# Nanobody substitutions against a Pseudanabaena KilA-N domain protein

The target was a KilA-N domain-containing protein from an unclassified Pseudanabaena.

Target sequence: MTLIQHVYKAVTIDQRPADGYINLNQMADATGKRIDNWLKNQSTKDLIAEFESLTTSNSRELNPAIVTQEGRFGGGTWAHPDIAIQFAMWCSPSFALRVSQWVRQWLTTGKRPSTHELENMTVRQLRYELQRAKNWYKLIDCHLGQIKQEAMFEAIKFEQQEMDLDEDEVS

Starting nanobody, numbered sequentially: QVQLVESGGGLVQAGDSLRLSCAASGRTFDNVAMGWFRQAPGKERERVASISSFGGIPDYADSVKGRFTISRDNAKRTLYLQMNTLKPEDTAVYYCAAVDFYRRRYWGQGTQVTVSS

Predicted starting complex, target first:
Amino acid sequence: MTLIQHVYKAVTIDQRPADGYINLNQMADATGKRIDNWLKNQSTKDLIAEFESLTTSNSRELNPAIVTQEGRFGGGTWAHPDIAIQFAMWCSPSFALRVSQWVRQWLTTGKRPSTHELENMTVRQLRYELQRAKNWYKLIDCHLGQIKQEAMFEAIKFEQQEMDLDEDEVS
Amino acid sequence: QVQLVESGGGLVQAGDSLRLSCAASGRTFDNVAMGWFRQAPGKERERVASISSFGGIPDYADSVKGRFTISRDNAKRTLYLQMNTLKPEDTAVYYCAAVDFYRRRYWGQGTQVTVSS
């Protein structure tokens, strides 16, 4: 699956499209901060504990705030979108605002549940996901219509310009 | 590819203790969020206890706080649930759960715990 690539201060910061998790290593690189300094703070430990407690209770599934894997290929330290925003706030308010925009973008571009997630959803959850997908397709369709309208106006302008040169009757 | 196998369930009397084990096989056990869930007849599955993937911080449902203890032994690749002062309302199928780096979700087959009053 292709990663969503954001750029901040000339550093690429990757986001997973399926679950929205953002690469903390790249966020740290972009800001000159260290992940381990953030993780040492008691407030960060409390945040992670609260996040995992609330989201696990609400969803009846485990929801890790941070996932890690060693290795150069596909590894690193990645955080849930909400947790990534908090890391960004620790770095600076301006970065936090930027990351929150990335998270909103990801949410509105249609994070898609996996087949496994769909199979485990209730009827209410499935109806919610169906409505989100419909709204997402309506948004895409509206944007495509706007692009097509702009392209059509430019094509009419070029066609009229050619008609003036040719003095032809067409159209 | 993580397989989870629960053991340690059984029939006990109210007030007794049980220790559940969950053996994990397959990929690396490290950096995997784990927890225990239960489902009583006619009820929805609920969280009992979990261990944060980062920092190893345990968290408990209010109904078991102070009675149950979750722990994890990375060397043995095993998750434990020590259940003390068992009550009839603790009767359920207990499931081990894990979430890996890619947020793939794994469930064990479950082990029955029955507490007689």
């Amino acid at each position: 699956m292709t990663l969503i690539q954001h750029v901040y201060k000339a550093v690429t910061i990757d986001q997973r499209p399926a679950d929205g998790y953002i690469n903390l290593n790249q966020m740290a690189d972009a800001t000159g901060k260290r992940i381990d300094n953030w993780l040492k703070n008691q407030s960060t430990k409390d945040l992670i504990a609260e996040f995992e407690s609330l989201t696990t209770s609400n969803s009846r599934e485990l929801n890790p705030a941070i996932v890690t894997q060693e290795g150069r290929f596909g590894g690193g330290t990645w955080a849930h979108p909400d947790i990534a925003i908090q890391f960004a706030m620790w770095c600076s308010p301006s970065f936090a605002l930027r990351v929150s925009q990335w998270v909103r973008q990801w949410l509105t571009t249609g994070k898609r549940p996996s087949t496994h997630e769909l199979e485990n959803m209730t009827v209410r959850q499935l109806r919610y996901e169906l409505q989100r997908a419909k709204n997402w397709y309506k948004l895409i369709d509206c944007h495509l219509g706007q692009i097509k309208q702009e392209a059509m106006f430019e094509a009419i302008k070029f066609e009229q310009q050619e008609m003036d040169l040719d003095e032809d009757e067409v159209s | 590819q993580v397989q989870l196998v629960e053991s340690g369930g059984g029939l006990v009397q109210a007030g007794d203790s049980l220790r559940l084990s969950c053996a994990a096989s397959g990929r690396t056990f490290d950096n995997v969020a784990m927890g225990w869930f239960r489902q009583a007849p006619g009820k929805e599955r609920e969280r009992v206890a979990s261990i944060s993937s980062f920092g190893g911080i345990p968290d408990y449902a209010d109904s078991v706080k102070g009675r149950f203890t979750i722990s994890r032994d990375n060397a043995k690749r095993t998750l434990y649930l020590q259940m003390n002062t068992l009550k009839p309302e603790d009767t359920a199928v207990y499931y081990c759960a894990a979430v890996d780096f890619y947020r793939r979700r794994y469930w064990g087959q479950g082990t029955q715990v029955t507490v007689s009053s």

All structures and binding effects here were predicted from computer models, not measured.

## 1. Y102N

With Y102N in the nanobody's CDR3, predicted binding was unchanged. The tyrosine had hydrogen-bonded to target Q69, whereas asparagine only grazed target R16, so that bond seemed dispensable. The starting design remained the running best.

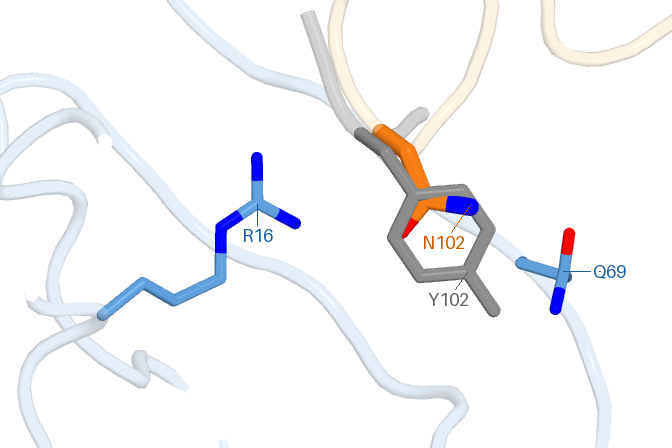
Y102N near target R16 and Q69, with the old side chain gray, the new one orange and target residues blue. Throughout, dashed lines are the polar contacts of just the one model drawn; the text counts only contacts that most of the models share.

## 2. V99N

V99N in CDR3 was predicted to impair binding severely. Valine had rested against target L62 and P64, and the mutant could not be placed reliably. A polar amide probably suited this hydrophobic patch poorly.

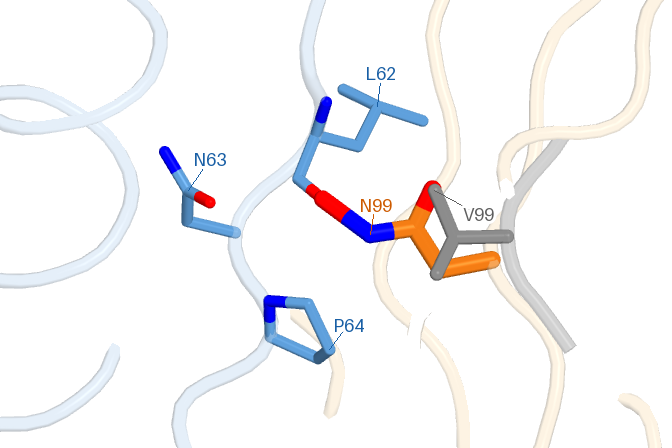
V99N beside target L62, N63 and P64.

## 3. I57F, V99D, F101W

This mutant was expected to be a much weaker binder, and its position on the target was uncertain. Originally, I57 in CDR2 had been marginal, V99 had covered target L62 and P64, and F101 in CDR3 had nestled among target V67–Q69, G74, G75 and W78. A charge at 99 was a plausible culprit, though the substitutions were not separated.

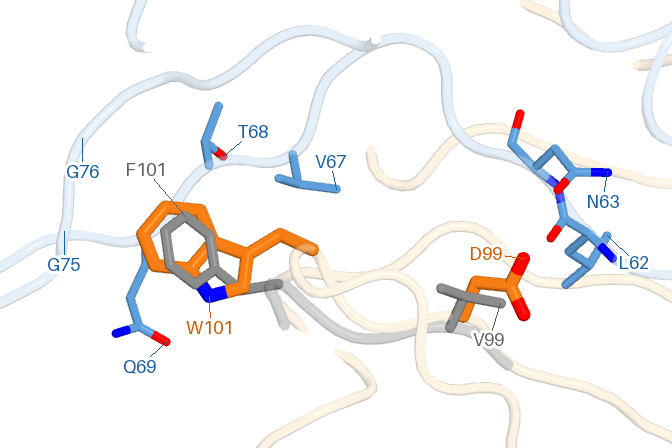
F101W and V99D, laid onto the earlier design's pose, near target L62, N63 and V67–Q69.

## 4. F54H

F54H in CDR2 was predicted to improve binding. Histidine kept phenylalanine's contact with target L39, added a hydrogen bond to its backbone and reached target K45. The smaller, polar ring may have fitted this helix better, although contacts also shifted elsewhere. This became the running best.

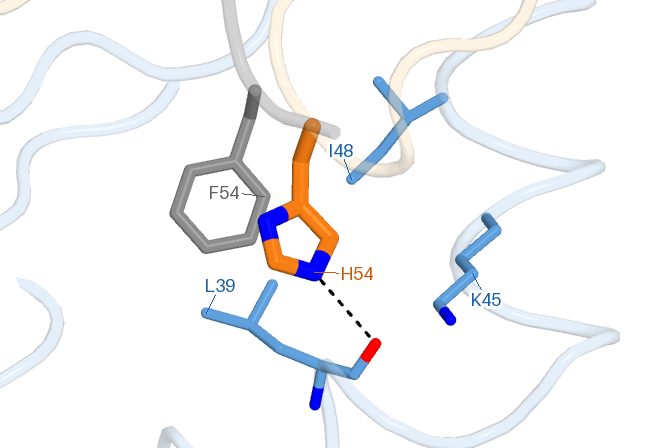
F54H beside target L39, K45 and I48.

## 5. A33M

Predicted binding was improved by A33M in CDR1. Alanine had reached only target P64, while methionine also lay against target E52 and L62. Its long, flexible side chain probably filled spare room over the hydrophobic patch. M33 joined H54 in the running best.

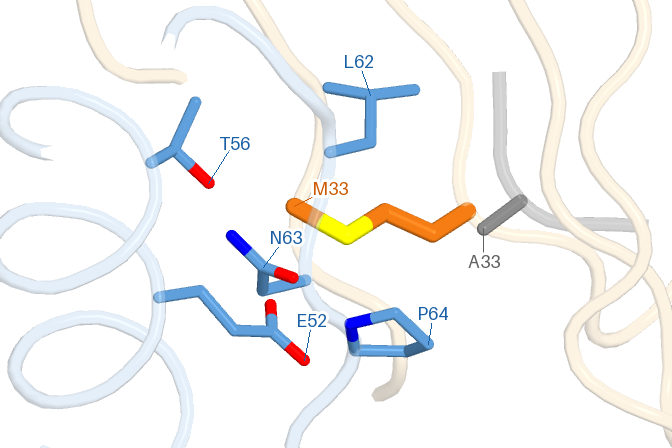
A33M near target E52, L62 and P64.

## 6. R105Q

R105Q in CDR3 left predicted binding unchanged and was not kept. Glutamine lost arginine's salt bridge to target E61 and hydrogen bond to target N63, but still touched E61 and bonded to the target's L62 backbone. New contacts from framework R45 and W107 may have compensated.

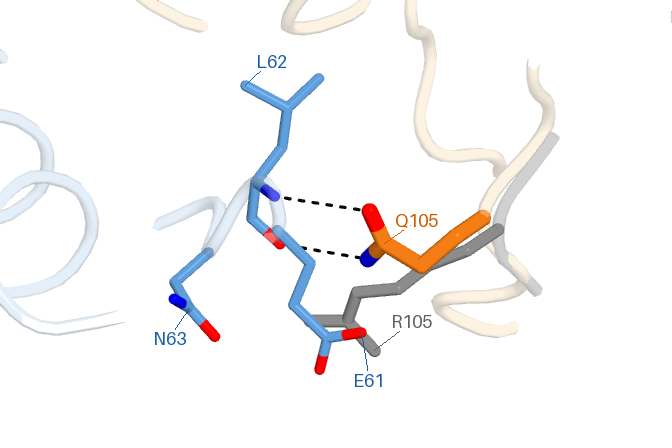
R105Q beside target E61, L62 and N63.

## 7. D59S, V99L, Y102F

Together, these substitutions sharply reduced predicted binding. In CDR2, serine lost D59's hydrogen bond to target S53. Leucine still met target L62 and P64, and position 102 remained peripheral. Binder H54 and R105 also lost hydrogen bonds, perhaps because the bulkier leucine displaced the interface, but no single cause was isolated.

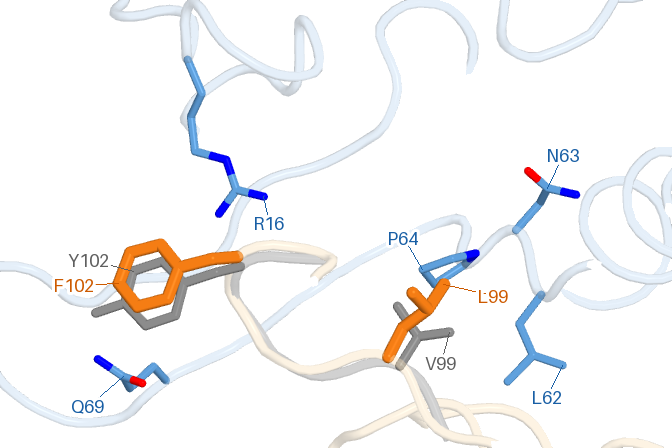
V99L and Y102F with target R16, L62, P64 and Q69.

## 8. D100E

The CDR3 mutant D100E was expected to be a weaker binder. Both acids only brushed target V67, so local contacts did not explain the result. Farther away, binder H54 lost its hydrogen bond to the target's L39 backbone.

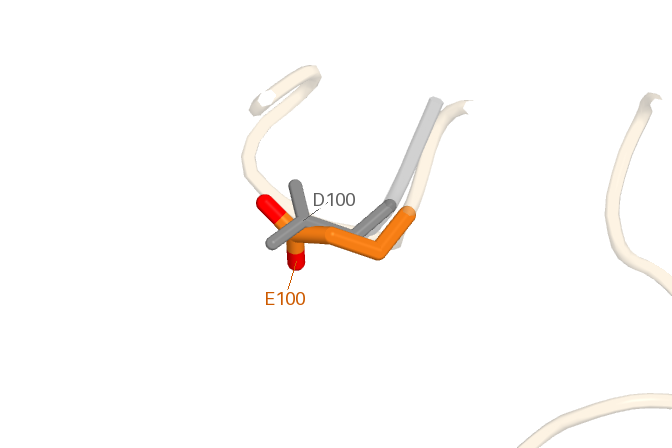
D100E, with no target residue close enough to be drawn.

## 9. R103E

R103E in CDR3 was predicted to impair binding. Glutamate retained arginine's contacts with target D19 and Y21 but lost the hydrogen bond to target N63. It also put a negative charge beside D19, making repulsion a likely explanation.

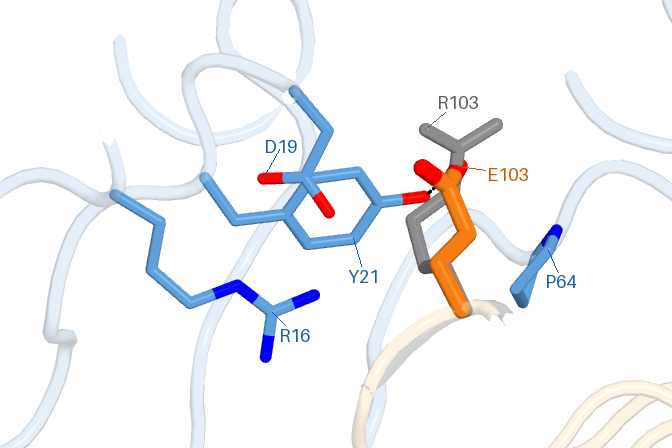
R103E near target R16, D19, Y21 and P64, with the old binder laid onto the new pose.

## 10. Y102F

Predicted binding was unchanged by Y102F alone, and the running best stood. Either ring merely skimmed the target near R16, so the hydroxyl apparently mattered little. This pointed to D59S, V99L or the combination as the problem in mutant 7.

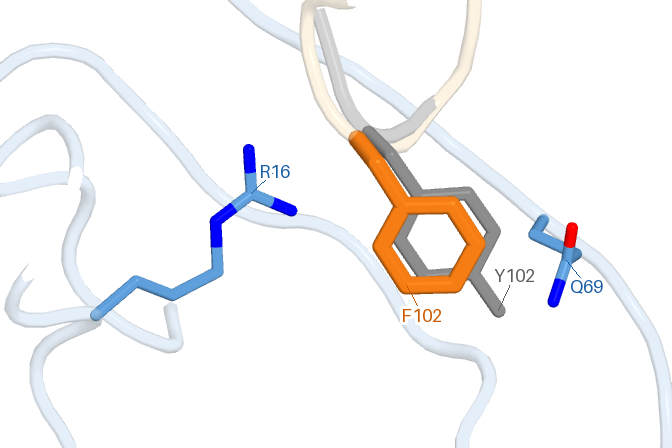
Y102F near target R16 and Q69.

## 11. F101I

F101I was predicted to impair binding greatly. Isoleucine preserved the backbone hydrogen bond to target R16 and still touched target V67 and Q69, but lost T68, G75 and W78. Hydrophobicity alone seemed insufficient here without the reach of a broad, flat ring.

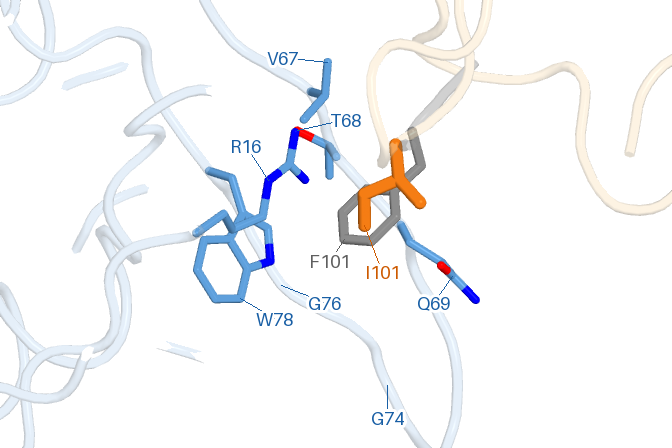
F101I among target R16, V67–Q69 and W78.

## 12. S53L, D59Y, F101I

Predicted binding was greatly reduced in this triple mutant. In CDR2, leucine gave up serine's hydrogen bonds to target E52, and tyrosine touched target S53 without aspartate's hydrogen bond. I101 again missed target W78. Since F101I was already so costly alone, the other substitutions could not be judged.

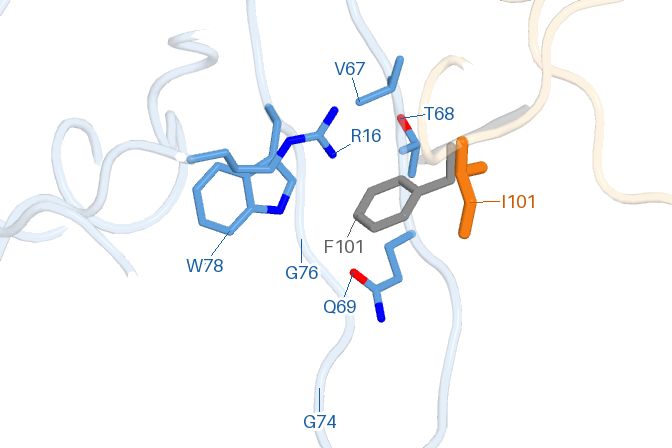
F101I in the triple mutant, near target R16, V67–Q69 and W78.

## 13. F101Q

F101Q was expected to give a weaker binder. Glutamine kept the backbone bond to target R16, but of the ring's other partners it met only Q69. Lost packing again seemed responsible, though the contacts did not explain why glutamine cost less than isoleucine.

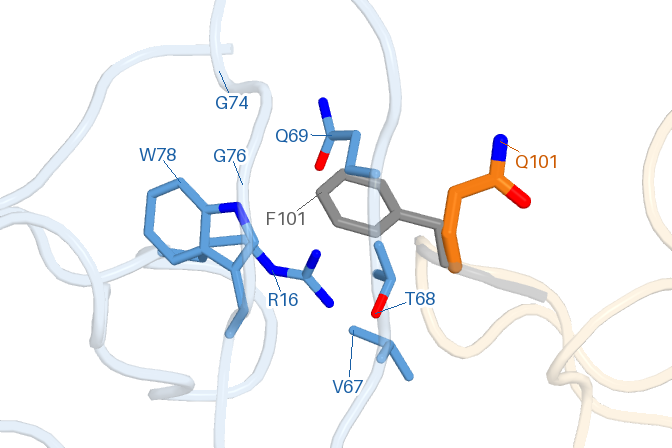
F101Q among target R16, V67–Q69 and W78.

## 14. S53N, H54I, R103L

This combination was predicted to improve binding. N53 hydrogen-bonded to the target's I66 backbone, while binder S52 took over bonding to target E52. I54 left target L39 and K45 for a hydrophobic seat against I48 and I66. L103 gave up arginine's hydrogen bonds but stayed against target D19 and Y21 and added P64. Better nonpolar packing may have helped, though no substitution could be credited individually. All three entered the running best.

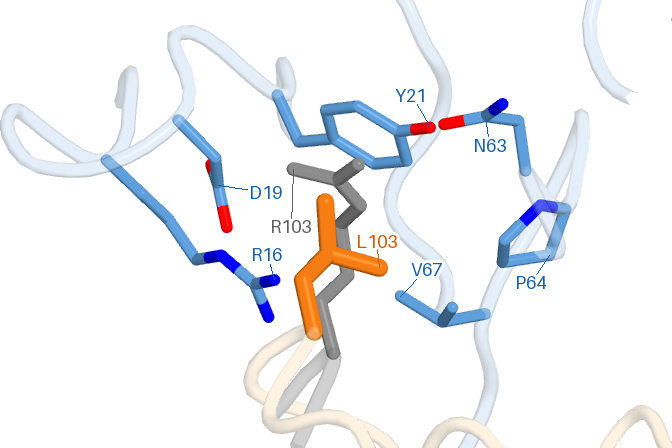
R103L near target D19, Y21, N63 and P64.

## 15. N31Q, I54Y, L103H

Predicted binding fell steeply with these substitutions. In CDR1, glutamine loosened N31's contact with target T68. Tyrosine at 54 abandoned target I48 and I66 for L39, while histidine kept leucine's contacts and added a hydrogen bond to target D19. The lost packing at 31 or 54 looked the likelier cause.

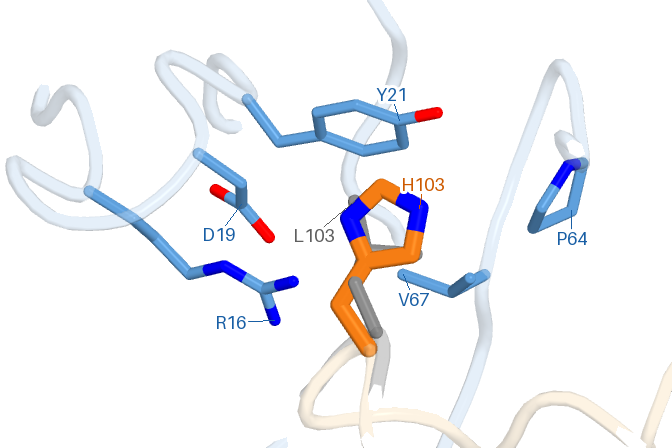
L103H near target D19, Y21 and P64.

## 16. D59R, F101L, Y102F

This mutant was expected to be a far weaker binder. Arginine lost D59's bond to target S53 and leaned on target A49 instead. Leucine at 101 lost target T68, G74, G75 and W78, while position 102 stayed marginal. The pattern echoed F101I, though D59R may have contributed.

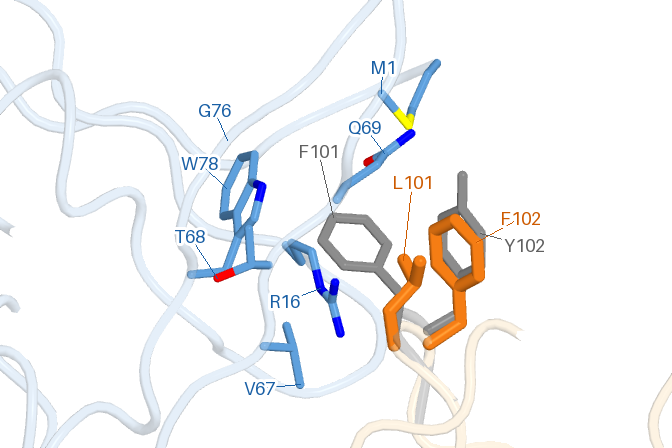
F101L and Y102F near target R16, V67–Q69 and W78.

## 17. L103N

L103N made no appreciable difference to predicted binding, so leucine stayed. Asparagine lost target P64, kept Y21 and hydrogen-bonded to D19. The trade appeared even, suggesting that this position did not require a hydrophobic residue.

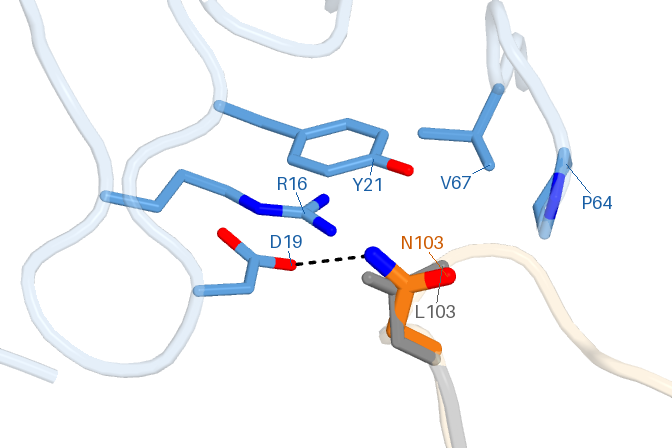
L103N near target D19, Y21 and P64.

## 18. G35Y, S50R, N53F

These substitutions were predicted to impair binding severely. G35 in CDR1 and S50 in CDR2 had hardly reached target L62. Tyrosine now met target T56 and L62, and arginine formed a salt bridge with target E52. However, binder M33 lost both E52 and L62, and F53 lacked asparagine's bond to the target's I66 backbone. The added bulk may have crowded out existing contacts.

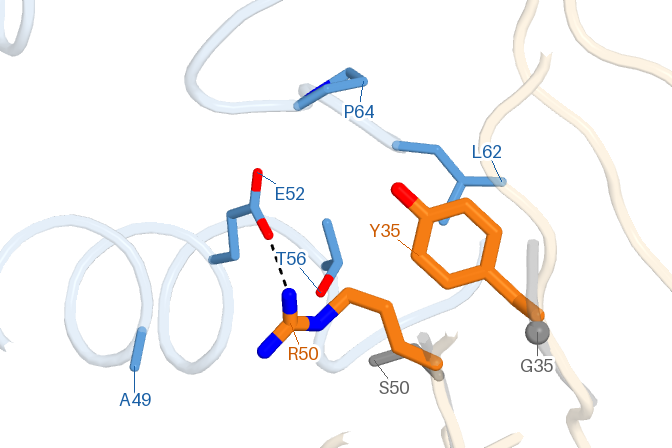
G35Y and S50R near target E52, T56, L62 and P64.

## The best design

Mutant 14 was the best overall, carrying A33M, S53N, H54I (originally F54) and R103L. It had a confidently modelled interface and was expected to be a much stronger binder than the starting nanobody.

Final sequence: QVQLVESGGGLVQAGDSLRLSCAASGRTFDNVMMGWFRQAPGKERERVASISNIGGIPDYADSVKGRFTISRDNAKRTLYLQMNTLKPEDTAVYYCAAVDFYLRRYWGQGTQVTVSS

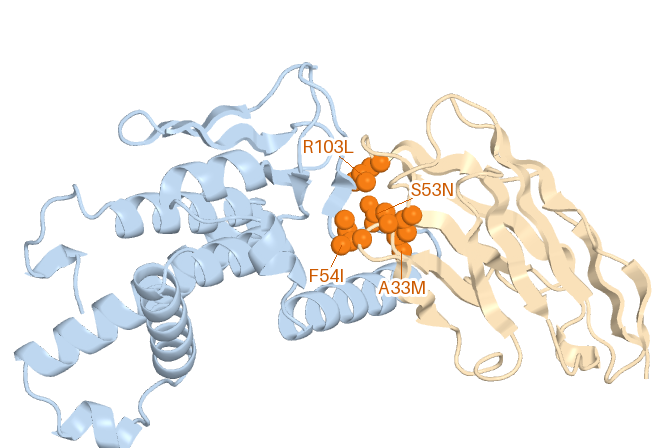
The final complex, with the target pale blue, the binder pale orange and side chains differing from the start as orange spheres.

## What the predictions favored

The clearest preferences were for phenylalanine at binder position 101, spanning target V67–Q69, G74, G75 and W78, and for valine at 99 and methionine at 33 over target L62 and P64. Every replacement at 99 or 101 came with reduced predicted binding, although only V99N, F101I and F101Q were tested alone.

In CDR2, the predictions favored histidine over phenylalanine at 54, and then isoleucine against target I48 and I66, together with N53 and L103. D59 hydrogen-bonded to target S53 and was replaced only in combinations that fared poorly. Framework F37, E44 and R47 also met the target between T56 and L62, but were never varied.

Position 103 accepted leucine or asparagine, 102 was tolerant, and 105 did not need its salt bridge. The predictions argued against a polar residue at 99, losing the ring at 101, lengthening D100, placing an acid at 103 beside target D19 and, less certainly, adding bulk at 35, 50 and 53 together.